# A minibinder against a RiboL-PSP-HEPN domain-containing protein

We start with a 66-residue minibinder that pairs its first strand with a target strand and lays a helix across the neighboring, largely hydrophobic surface.

Starting design: PDEDDLPKIVVRFDRILEDGSTSVTQITAYIDEDGEIANIKVEGDKDNVEIILVVIKGVIYVSKLL

The target, a RiboL-PSP-HEPN domain-containing protein from Pseudomonadota: MATFVEFHEELDQLFGFYFDADMAFSMTKKYLTEIQQKQKISDSSTFMFGDGEPPGPPDQAILASLHSTTLGALKQRMSKNLSDSQRAAQAVLVFTFHIWEEKYRNSLVDKNGIALGTLDSDIMGDLRLIRNCIIHNKAIADNGVSRCKVIKHFLPGASIILTDAIMFEVIRAIRDEFSKWA

Here is the predicted structure of the unmutated complex.
Amino acid sequence: MATFVEFHEELDQLFGFYFDADMAFSMTKKYLTEIQQKQKISDSSTFMFGDGEPPGPPDQAILASLHSTTLGALKQRMSKNLSDSQRAAQAVLVFTFHIWEEKYRNSLVDKNGIALGTLDSDIMGDLRLIRNCIIHNKAIADNGVSRCKVIKHFLPGASIILTDAIMFEVIRAIRDEFSKWA
Amino acid sequence: PDEDDLPKIVVRFDRILEDGSTSVTQITAYIDEDGEIANIKVEGDKDNVEIILVVIKGVIYVSKLL
Repeated sequence: MATFVEFHEELDQLFGFYFDADMAFSMTKKYLTEIQQKQKISDSSTFMFGDGEPPGPPDQAILASLHSTTLGALKQRMSKNLSDSQRAAQAVLVFTFHIWEEKYRNSLVDKNGIALGTLDSDIMGDLRLIRNCIIHNKAIADNGVSRCKVIKHFLPGASIILTDAIMFEVIRAIRDEFSKWA
Repeated sequence: PDEDDLPKIVVRFDRILEDGSTSVTQITAYIDEDGEIANIKVEGDKDNVEIILVVIKGVIYVSKLL
């Protein structure tokens, strides 16, 4: 058995993660750009990340590192609505539907502790359709998005771009849907 | 404090200079129980420390969200 308070708390943590991560990407890009301009650092300069012993000579360092990136590529993927922000948003959306389907859909109780049975929700149906595009169609909208009832921003064939506005709309719609039970 | 007992973040930065040569800096940041930088070890060109610390601070901030 699960409560709406527990569900809303998990949603706060998931969507909070997205907004905090997106802010971190934006601030990091800003500071990188400022320092790059001040010191005249080229975009081709390379960061290499590890968790232990430093790698060997420069060529071997790139091959042995856990992750490497040029400064230019790093700034590009940290740009608003680009790859880092979108991966965070997609992960949050996919996991939101996952915990709904696996934990809350069949287990929620009302304020008196009485089981509500299996719940159906237009917003969660929309999330299922969007999640399917993310997982199975490389985040390109398929024809299924035409069945979305609440989140109507995606056209078949176009990339799914989860903007801040869309993420706010999603969490608002979920809370509006279930606020009558809290 | 024994640095070998702390988790660490290692970042190397190879900066391409105007003459085509490479300026290399590596920072090892040791992370305390609160997730803050307890100590750093800097190897190489100290001119590159500032840009590497921006990257390290970004990693630390995101880790605190989890």

Every structure, gain, loss and tie here is a computational estimate, not a measurement. Each candidate modifies the working design, our best so far.

## Leucine in place of Val55, lysine in place of Leu65

In the binder's helix, Val55 touches target Phe47 and Phe49, while Leu65 touches target Phe17, Asp20 and Ala21. This candidate is predicted to engage the target about as strongly as the start. Leucine adds target Leu74; lysine loses Ala21 but forms a salt bridge with Asp20, perhaps an even trade. We keep neither.

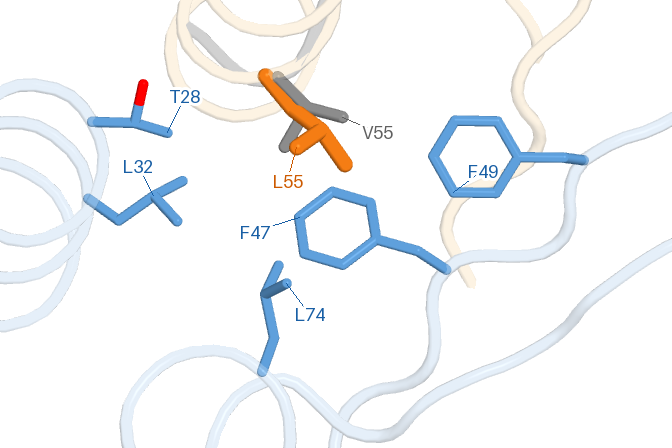
Leucine (orange) in place of Val55 (gray), near target Phe47, Phe49 and Leu74 (blue). Here and below, any dashes link polar atoms that lie close in one sampled model; the discussion ignores those that don't recur across predictions.

## Serine in place of Ile16

On the binder's first strand, Ile16 hydrogen-bonds through its backbone to target Ser45. The variant is expected to bind about as well as the working design. Serine retains that bond and adds backbone pairing with target Ser42, neither of which should require a bulky side chain. Isoleucine stays.

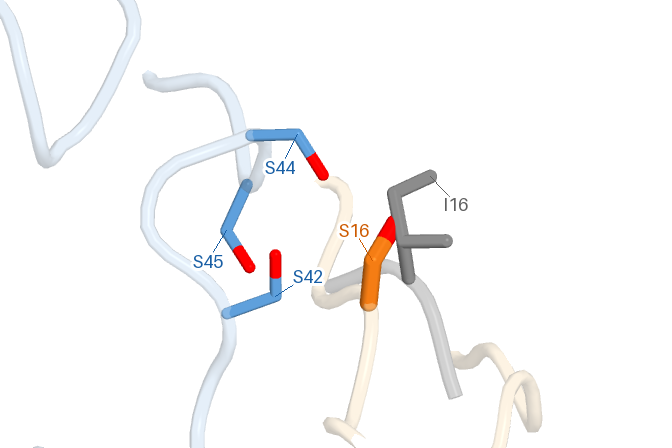
Serine in place of Ile16, near target Ser42 and Ser45.

## Isoleucine in place of Arg12

Binder Arg12 pairs backbones with target Met48, touches Met48 and Pro58, and hydrogen-bonds to Gly56. The computed result is essentially unaltered binding. Isoleucine preserves only the Met48 interactions, suggesting the others are dispensable. Arginine stays.

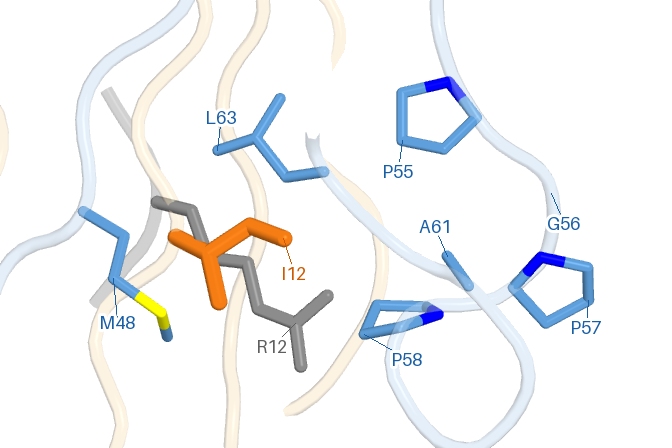
Isoleucine in place of Arg12, near target Met48 and Pro58.

## Serine in place of Leu17, isoleucine in place of Val62

The binder's strand residue Leu17 has no lasting contact, and its helix residue Val62 grazes target Ala24. For this candidate, predicted association is favored over the working design. Serine skims target Lys40 through Ser42, isoleucine rests against Ala24 and Phe25, and binder Ile16 gains hydrogen bonds to Ser42. Fuller packing or better backbone pairing could be responsible; we cannot separate the changes. Both go forward.

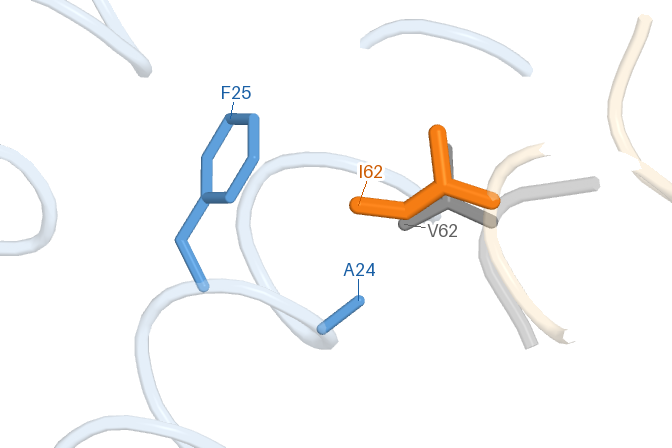
Isoleucine in place of Val62, near target Ala24 and Phe25.

## Phenylalanine in place of Arg12

Binder Arg12 still pairs with and leans against target Met48. This variant is predicted to engage the target far less strongly than the working design. It cannot be placed reliably, so contacts offer no explanation. We discard it.

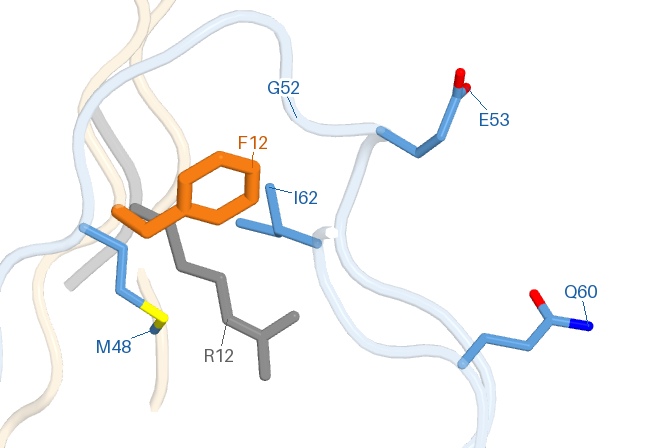
Phenylalanine in place of Arg12, overlaid on the earlier pose near target Met48.

## Valine in place of Phe13

Next along the binder strand, Phe13 touches target Ile41, Ser45, Thr46 and Phe47. The variant is expected to bind less avidly than the working design. Valine reaches only Phe47 and is probably too short for this space. Phenylalanine stays.

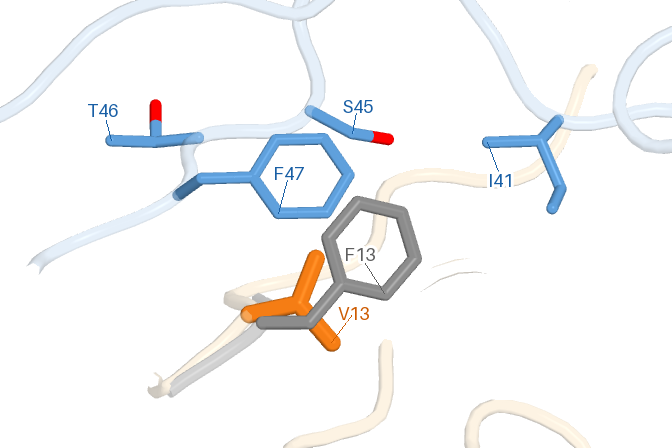
Valine in place of Phe13, near target Ile41 and Phe47.

## Leucine in place of Phe13, valine in place of Leu66

Binder Phe13 occupies that same space, while the terminal Leu66 touches target Phe17. Here the computation gives much weaker binding. The binder shifts, losing its Val10 and Arg12 backbone pairings; leucine touches only target Ile41, and valine finds no stable partner. Either change might unsettle the pose, and we keep neither.

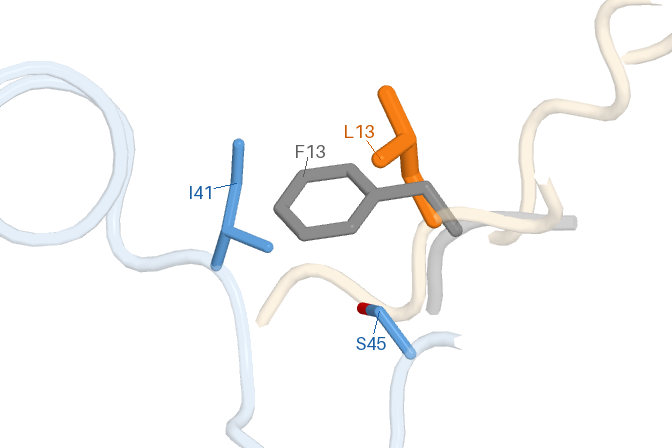
Leucine in place of Phe13, near target Ile41 and Ser45, with the old binder overlaid on the new pose.

## Phenylalanine in place of Gly58

In the binder's helix, Gly58 just brushes target Thr28. With phenylalanine, modelled association is favored over the working design. The ring meets target Ala24, Phe25, Thr28 and Met78, plausibly filling hydrophobic space that glycine leaves empty. Replacing glycine may also steady the helix. We carry this forward.

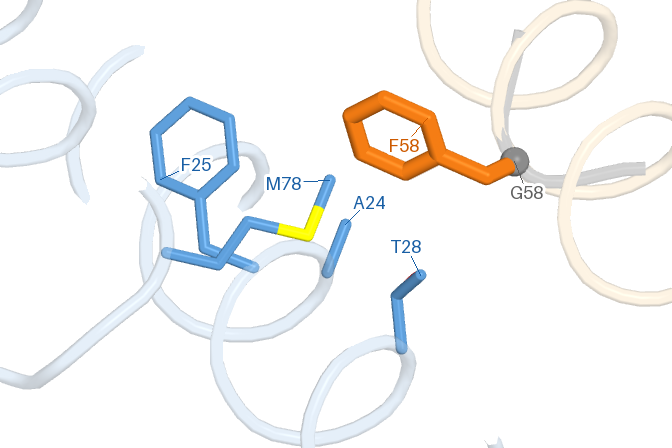
Phenylalanine in place of Gly58, near target Ala24, Phe25, Thr28 and Met78.

## Leucine in place of Phe13

Binder Phe13 still contacts target Ile41 and Ser45 through Phe47. This candidate is predicted to engage about as strongly as the working design. Leucine holds Ser45 and Phe47, so its longer reach than valine may suffice, at least with binder Phe58 present. We retain Phe13.

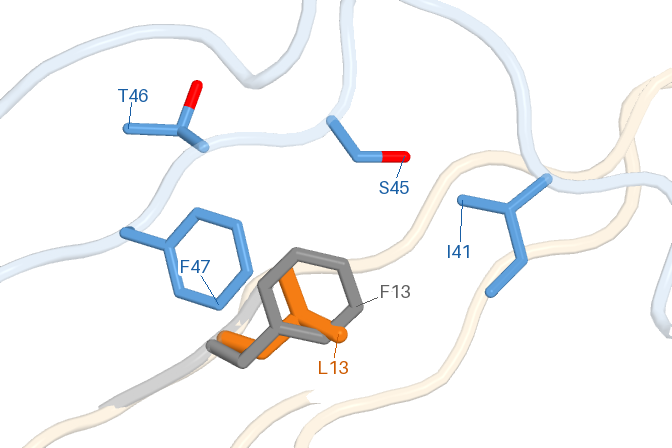
Leucine in place of Phe13, near target Ser45 and Phe47.

## Phenylalanine in place of Arg12, lysine in place of Arg15

Binder Arg12 now contacts target Met48, Gly56 and Ala61; Arg15 hydrogen-bonds to target Gln39 and touches Ile41. The variant is expected to bind about as well as the working design. Phenylalanine keeps only the Met48 interactions, lysine only Ile41. Phenylalanine's earlier penalty is absent, perhaps owing to binder Phe58 or the lysine. Both arginines stay.

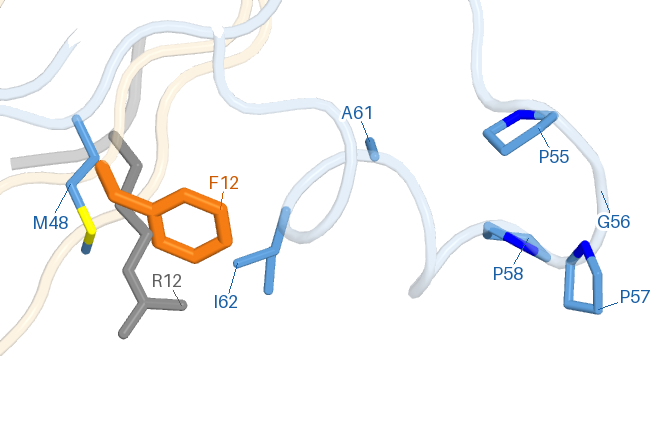
Phenylalanine in place of Arg12, near target Met48 and Ala61.

## Phenylalanine in place of Gln26, histidine in place of Asp47

Gln26, on the binder's second strand, touches target Pro54; Asp47, in its helix, bonds through its backbone to target Gln39. Computed binding is about unchanged. The phenylalanine adds target Ala61, but binder Arg12 loses it, possibly cancelling the gain. Histidine preserves the backbone bond. Neither goes forward.

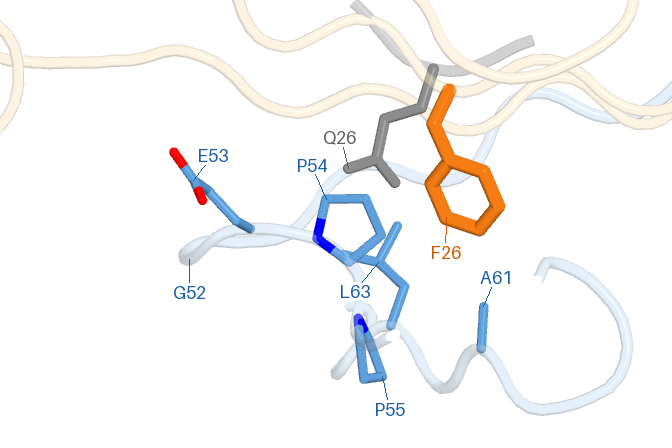
Phenylalanine in place of Gln26, near target Pro54 and Ala61.

## Tyrosine in place of Lys8, aspartate in place of Asn48

The binder's strand residue Lys8 skims target Asp51 and Gly52, and its helix residue Asn48 grazes target Gln39. Predicted association is strongly disfavored relative to the working design. Tyrosine meets target Phe49 through Asp51, Pro54 and Pro55, while aspartate holds nothing steadily. The pose moves, and binder Val10 takes over Arg12's pairing with target Met48. This slipped register may explain the loss, though we cannot assign it to one change. We discard both.

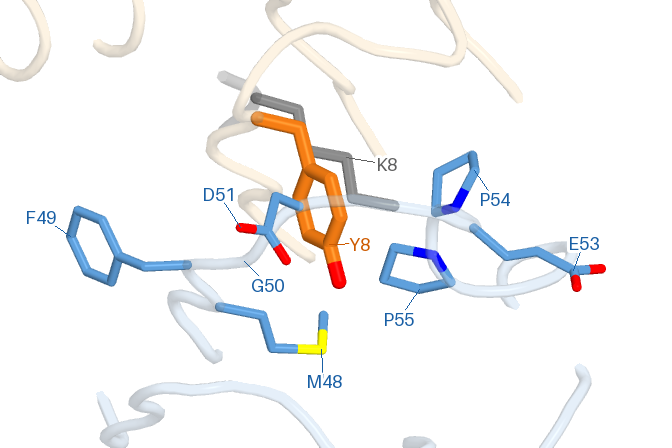
Tyrosine in place of Lys8, near target Phe49 and Pro54, with the old binder overlaid on the new pose.

## Alanine in place of Val54

From the binder's helix, Val54 touches target Tyr31 and Leu32. The variant is predicted to engage about as strongly as the working design. Alanine loses Leu32, while binder Glu50 gains a hydrogen bond to Tyr31 that may compensate. Valine stays.

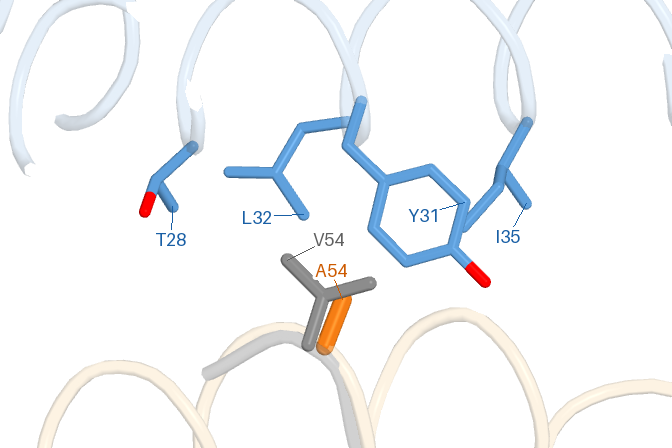
Alanine in place of Val54, near target Tyr31 and Leu32.

## Leucine in place of Val11, histidine in place of Arg15

On the binder's first strand, Val11 touches target Phe49, and Arg15 contacts target Gln39 and Ile41. We expect this candidate to bind about as well as the working design. Leucine adds target Phe47; histidine keeps Ile41 but loses the Gln39 bonds. These effects may offset, and we adopt neither.

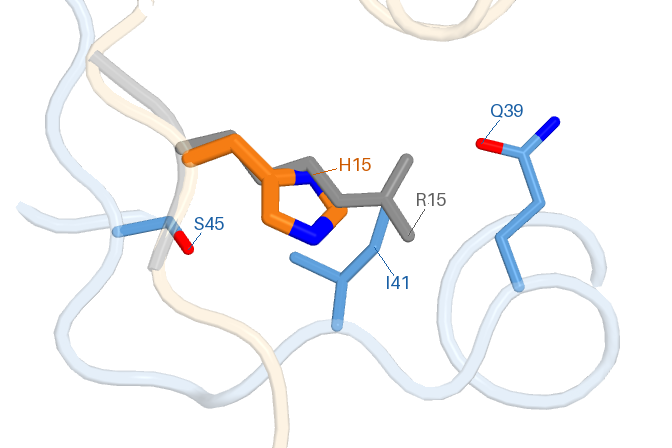
Histidine in place of Arg15, near target Gln39 and Ile41.

## Proline in place of Asp14

Binder Asp14 pairs backbones with target Thr46 and touches Met48. Computed binding is essentially unaltered. Proline keeps both interactions and also nestles against Thr46. It lacks an amide hydrogen, so the pairing presumably uses its carbonyl. Aspartate stays.

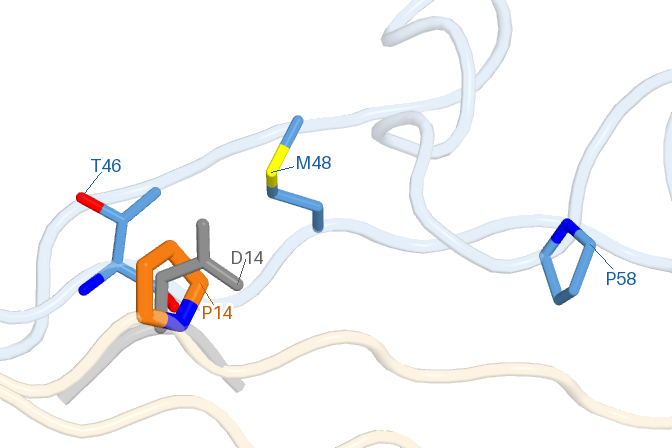
Proline in place of Asp14, near target Thr46 and Met48.

## What this target wants

The best design carries serine in place of Leu17, phenylalanine in place of Gly58 and isoleucine in place of Val62. It is predicted to bind far better than the start, with a confidently modelled interface.

Final design: PDEDDLPKIVVRFDRISEDGSTSVTQITAYIDEDGEIANIKVEGDKDNVEIILVVIKFVIYISKLL

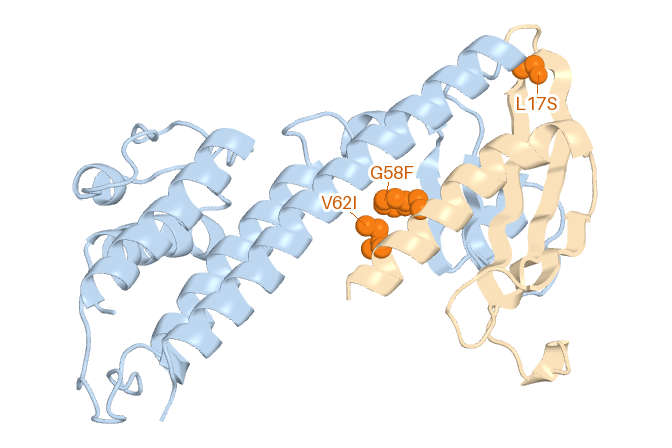
The final complex, with the target pale blue, the binder pale orange and changed side chains as orange spheres.

The predictions favor a strand held in register, with binder positions 10, 12, 14 and 16 pairing with target Gly50, Met48, Thr46 and Ser42. Several side chains there can vary, but position 13 prefers a sizeable hydrophobic residue: phenylalanine or, in some settings, leucine.

Along the binder's helix, they favor hydrophobic residues at 51 and 55 against target Phe47 and a ring at 58 against Phe25 and Met78, with binder Tyr61, Ile62, Leu65 and the terminal Leu66 covering the target helix from Phe17 to Ala24. Ile62 and Ser17 are supported only as a pair.

They argue against valine at 13 and combinations that displace the strand, and suggest caution with phenylalanine at 12, whose effect depends on context. Extra contacts alone do not ensure better predicted binding.